The target is an N-acetylmuramoyl-L-alanine amidase from Bacillales.

Target sequence: MGARVRYTSSDVDLLARLMRGEAQAEGEKGMLTVGAVVINRAVVRCSDFKNVNNINDVIYHYMNGDAMFDAILEPDFYQKSRERERRLAEQTIKGWREWPSKYSLWYFNPWGPTSQACPAMWYGQPLAGTWKNHCFYQPTSAECAEIYR

Starting binder sequence: MSKVFEIVEKLSPRARKAFVRKLVQFGEMEEVDPELFLEFLKFRIKVTKDPELKKAYIEVYELLSKDEKLNKKFLKNLKEGLKEHLKKYPEDAQ

The predicted pose of the binder on its target:
Amino acid sequence: MGARVRYTSSDVDLLARLMRGEAQAEGEKGMLTVGAVVINRAVVRCSDFKNVNNINDVIYHYMNGDAMFDAILEPDFYQKSRERERRLAEQTIKGWREWPSKYSLWYFNPWGPTSQACPAMWYGQPLAGTWKNHCFYQPTSAECAEIYR
Amino acid sequence: MSKVFEIVEKLSPRARKAFVRKLVQFGEMEEVDPELFLEFLKFRIKVTKDPELKKAYIEVYELLSKDEKLNKKFLKNLKEGLKEHLKKYPEDAQ
């Protein structure tokens, strides 16, 4: 299976660190679903993601002065990736994007012990599904029909 | 013991605790890459709104970015430095 985006070994390390920082508590599938969202954003040219076209630019994406991924602000992100984490990152680069991340461009972690009270909509975009503490959102056709093709 | 902890000790209790919490997380790592630690400080400078804490991040960043040997020594001794700091300021572990 070929890569969905061009990438370097540095990109694999960067993505692995992001996936760990965002989702290591959600297990390997949790990390894979986050990685899939990063890759989905990198491949589309729609919605808020018209100008983030590679792994680095998605991970360091700021909107309105806010980092799109809180993990880049925390010490865990500034620890080199482990081999297991890099293998997961490569899986997403090479096409892994199973439910609930297959078409998802956003996710959100509701604060709370087991709160699965995921809103039906995230800024107008419908809930695709959940994995552990994450709620995943895929776009309407008007927002980004591209991800569904 | 280190110049970094001299900077940290002079902060108000609120700012000191915030900085020490980040250092504790790095201290729990098996190994801290000196260049990644500098990148962390750069992002903290960018996003920190508290002027006192932001100034401390800047001071530490300037100290360590200009002296690679000092950065490596600080990180190598981080666990010991934290133990010593927390003896003086046990509230920072909370």

Every structure and outcome described here is a computed prediction, and none rests on a measurement.

## Round 1: position 26

F26, in the binder's second helix, rests against target P75 and Y78. What follows from the edit F to M at position 26?

Predicted binding is much weaker, so the starting design remains the reference, the best design so far. The edited binder cannot be placed reliably on the target. A flexible methionine is probably a poor substitute for a flat ring against proline and tyrosine.

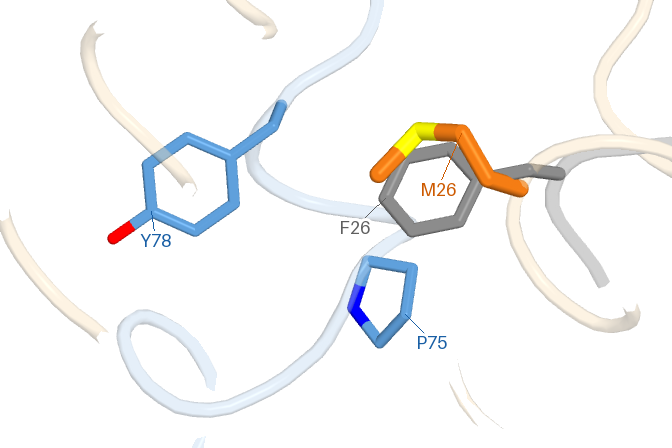
F to M at position 26, with the old side chain gray, the new one orange, and target P75 and Y78 blue. Only one of the repeated predictions is pictured each time, with dashes for its possible hydrogen bonds; the text follows the consensus of the predictions, so the two can differ.

## Round 2: position 40

From the binder's third helix, F40 also meets target P75 and Y78. How does F to A at position 40 fare?

It is predicted to impair binding severely and is dropped. No dependable bound arrangement emerges, plausibly because alanine's methyl group leaves a gap where the ring lay.

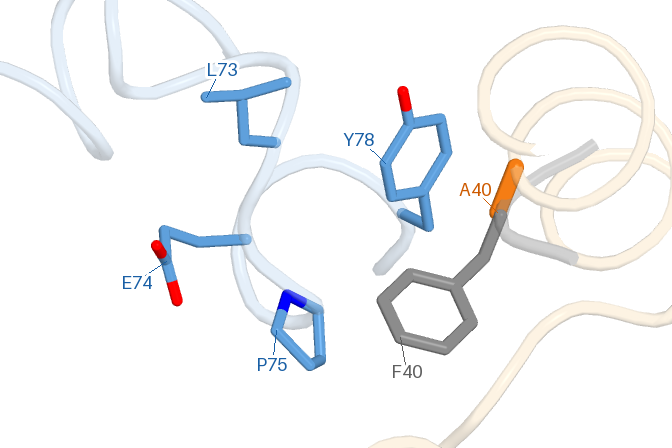
F to A at position 40, with target L73, E74, P75 and Y78.

## Round 3: position 26

The edit F to W at position 26 enlarges the ring facing target P75 and Y78. What is the effect?

This design is expected to be a much weaker binder, and F26 stays. Its placement is too uncertain to assign contacts, but tryptophan may be too bulky for the space.

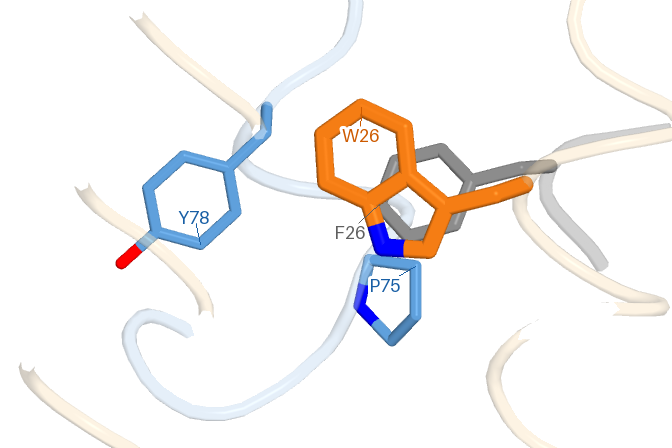
F to W at position 26, beside target P75 and Y78.

## Round 4: position 29

M29 lies in a binder loop and touches target P75 and Q79. What does M to Y at position 29 do?

Predicted binding is about the same, and the reference keeps methionine. The tyrosine leaves target P75, retains Q79, and both touches and hydrogen-bonds to D76. The gain and loss may cancel.

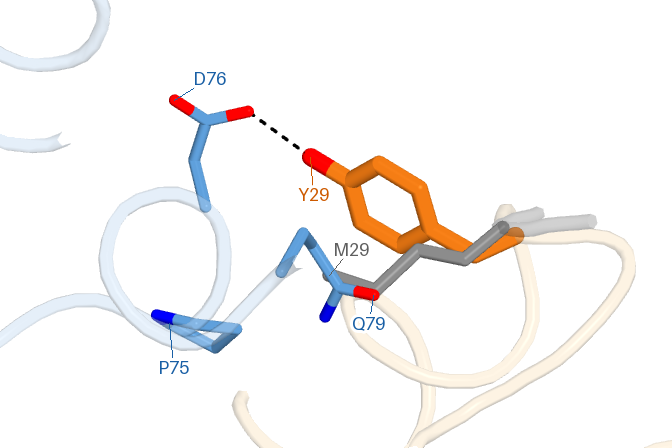
M to Y at position 29, with target P75, D76 and Q79.

## Round 5: position 44

R44, in the binder's third helix, hydrogen-bonds to the backbone of target L73. Does R to K at position 44 matter?

The edit is predicted to be harmless, with no advantage, and is not kept. Lysine makes the same backbone bond, so either basic side chain appears to fit.

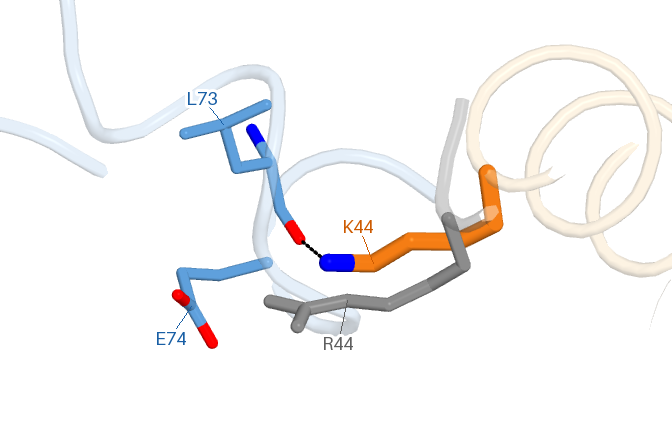
R to K at position 44, near target L73 and E74.

## Round 6: position 46

K46, also in the binder's third helix, has no consistent contact with the target. What comes of K to F at position 46?

Predicted binding hardly moves, so lysine stays. The phenylalanine reaches target Y62, but this aromatic contact apparently adds little.

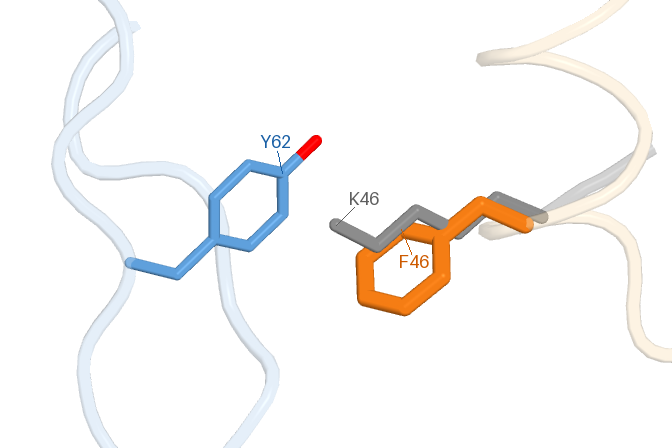
K to F at position 46, with target Y62.

## Round 7: position 36

Binder L36, in the third helix, sits against target Y78, Q79 and K80. How does the design respond to L to T at position 36?

The edit is predicted to be very harmful and is discarded. The binder has no well-defined placement afterward. Shorter, more polar and less suited to helices, threonine could disturb either the packing or the helix.

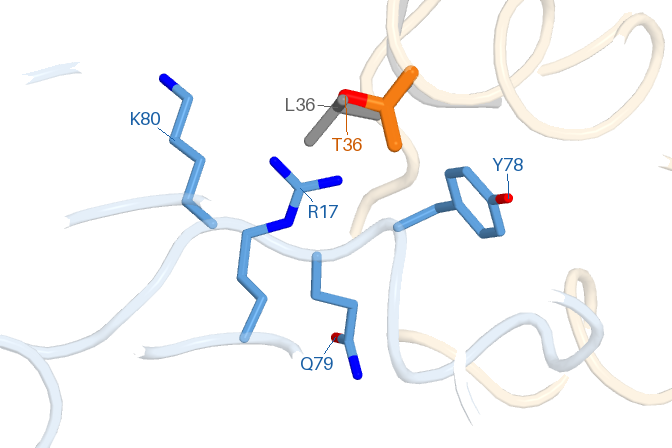
L to T at position 36, with target R17, Y78, Q79 and K80.

## Round 8: position 44

The edit R to M at position 44 removes the charged group that bonds to the backbone of target L73. What happens?

Predicted binding is essentially unchanged, and the reference retains arginine. Methionine lies against L73 instead, suggesting that the hydrogen bond is dispensable when another long side chain fills the space.

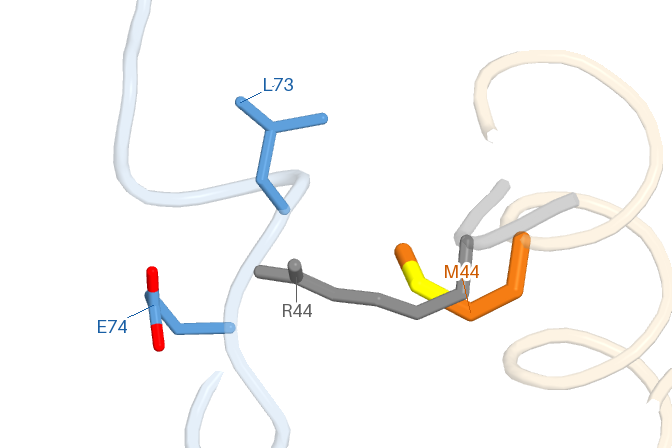
R to M at position 44, near target L73 and E74.

## Round 9: position 22

K22, in the binder's second helix, forms a salt bridge with target E74 and touches P75. What results from K to Y at position 22?

Predicted binding is stronger, and this design becomes the reference. Tyrosine gives up the salt bridge and stays against P75. Aromatic rings often stack well on proline, which may be worth more here than the charge pair.

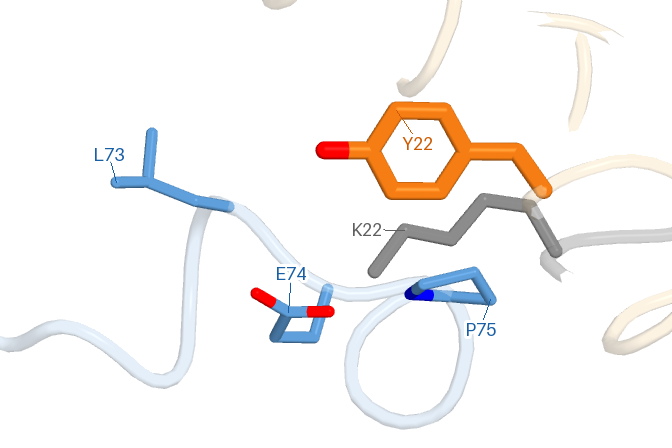
K to Y at position 22, with target L73, E74 and P75.

## Round 10: position 25

One helical turn along, binder Q25 also touches target P75. With Y22 in place, how does Q to F at position 25 fare?

It is predicted to impair binding, so glutamine stays. Phenylalanine still meets P75, but binder V47 loses contact with target L73. Accommodating the ring may disturb the fit elsewhere.

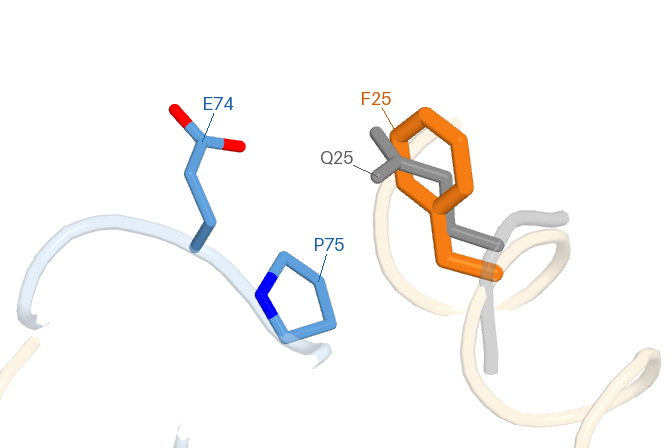
Q to F at position 25, beside target E74 and P75.

## Round 11: position 29

The binder's loop residue M29 spans target P75 and Q79. What is the effect of M to V at position 29?

Predicted binding is far weaker, and the edit is dropped. Valine touches only Q79, while binder F40 loses target P75 and binder V47 loses target L73. Since tyrosine is tolerated, this position seems to need more reach than valine has.

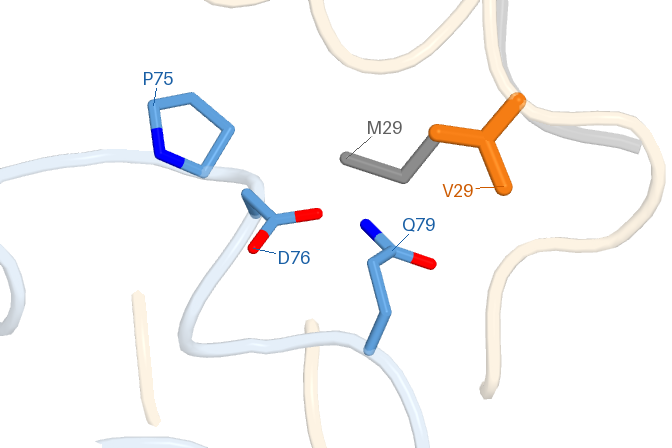
M to V at position 29, with target P75, D76 and Q79.

## Round 12: position 43

F43, in the binder's third helix, touches target I72 in the starting design but Y60 in the current reference. What does F to H at position 43 bring?

It is predicted to improve binding greatly and joins Y22 in the new reference. Histidine contacts target Y60, Y62 and I72 and hydrogen-bonds to Y62, while binder F40 gains target L73. The smaller, polar ring probably suits this patch because it can both pack and pair with a tyrosine.

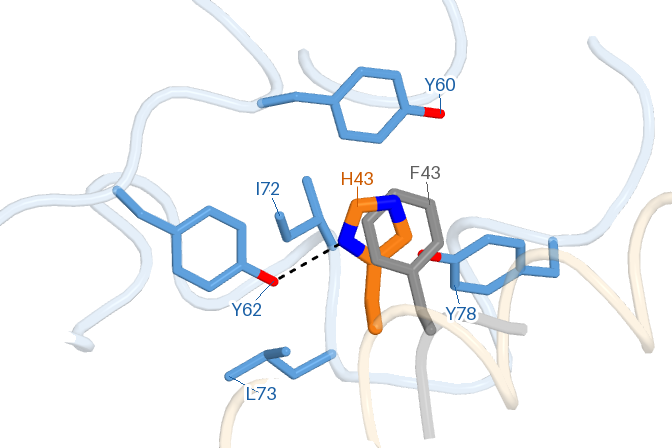
F to H at position 43, with target Y60, Y62, I72, L73 and Y78.

## Round 13: position 26

Binder F26 still lies against target P75 and Y78. What happens when F to Y at position 26 adds a hydroxyl?

The result is expected to be a weaker binder and is set aside. Tyrosine keeps P75 but loses Y78, perhaps because the hydroxyl displaces the ring. Together with methionine and tryptophan, it points to a site closely matched to phenylalanine.

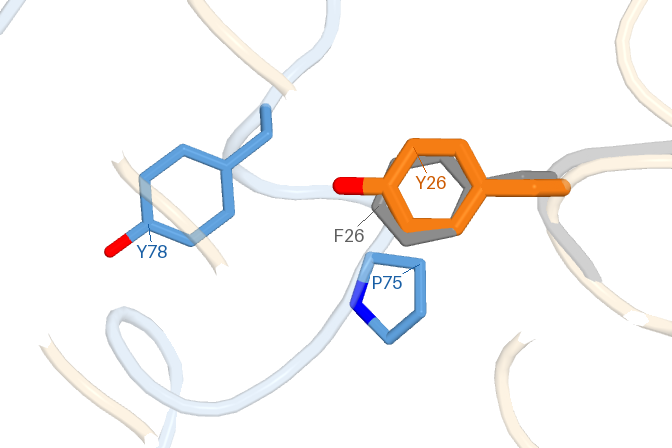
F to Y at position 26, beside target P75 and Y78.

## Round 14: position 40

Binder F40 now contacts target L73, E74, P75 and Y78. How does F to L at position 40 compare?

Predicted binding is much weaker, and F40 stays. Leucine keeps these partners except E74, but the binder shifts on the target. Binder Q25 gains a backbone hydrogen bond with target Q79, and binder H43 picks up target D70 and L73. Meanwhile binder F26 and E39 lose target Y78, and binder M29 loses target Q79. As the alanine result also suggests, the full ring seems necessary to seat the binder.

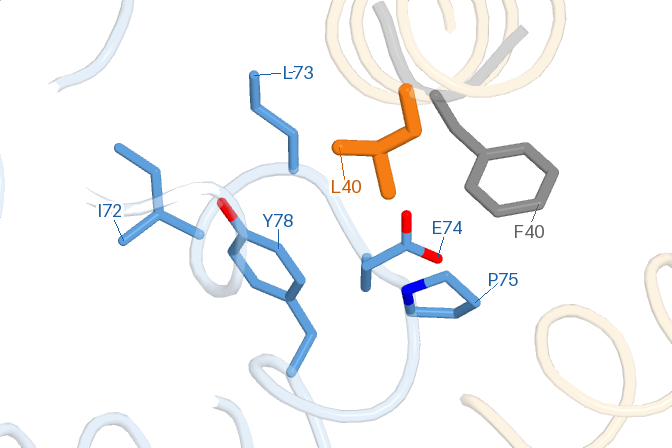
F to L at position 40, with the old binder overlaid on the new placement, near target I72, L73, E74, P75 and Y78.

## Round 15: position 7

I7, in the binder's first helix, makes no lasting contact with the target. Does I to K at position 7 change anything?

The edit is predicted to be harmless but brings no gain, and it is not kept. Lysine does not engage the target either, which likely explains the result.

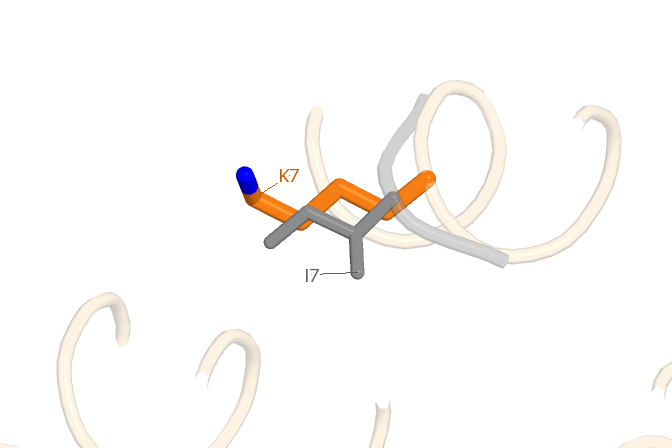
I to K at position 7, with no target residue close enough to draw.

## Round 16: position 25

Binder Q25 still rests on target P75. What follows from Q to I at position 25?

Predicted binding stays about level, and the reference is unchanged. Isoleucine keeps the P75 contact. Given the phenylalanine result on an earlier reference, size may matter more here than polarity.

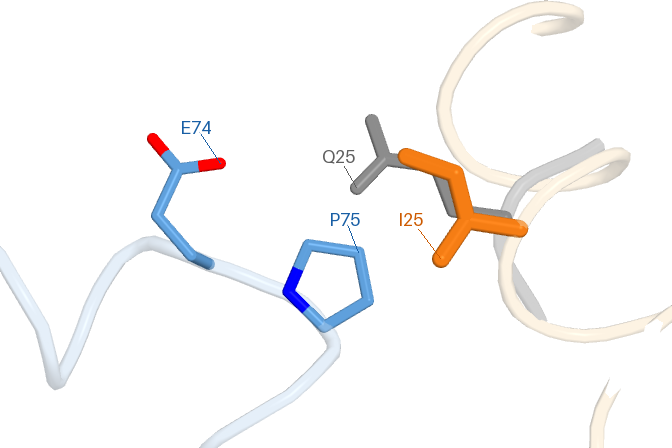
Q to I at position 25, beside target E74 and P75.

## The best design

The best design carries K to Y at position 22 and F to H at position 43. It is expected to be a much stronger binder than the starting design, and its interface is modelled with confidence.

Final binder sequence: MSKVFEIVEKLSPRARKAFVRYLVQFGEMEEVDPELFLEFLKHRIKVTKDPELKKAYIEVYELLSKDEKLNKKFLKNLKEGLKEHLKKYPEDAQ

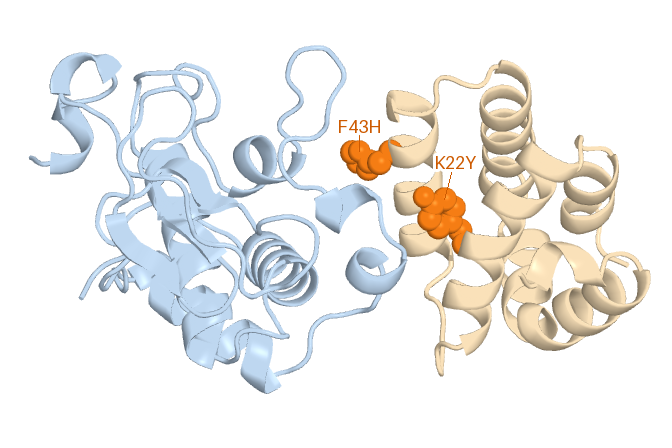
The whole final complex, with the target pale blue, the binder pale orange, and the side chains that differ from the start as orange spheres.

## What this target wants

The predictions favor a binder that covers target P75 and Y78 with closely fitted, mostly nonpolar side chains. Binder F26, L36 and F40 appear to carry this patch, since every replacement tried is predicted to impair binding. Tyrosine is favored over lysine at binder position 22, even at the cost of a salt bridge, and position 29 suits a long side chain such as methionine or tyrosine. Against target Y60, Y62 and I72, the preference is for histidine at binder position 43, a compact ring that can hydrogen-bond.

Other binder positions are more permissive: 44 accepts arginine, lysine or methionine, 46 accepts lysine or phenylalanine, and 25 accepts glutamine or isoleucine. The predictions argue against shrinking positions 29, 36 or 40, reshaping the ring at 26, or placing phenylalanine at 25.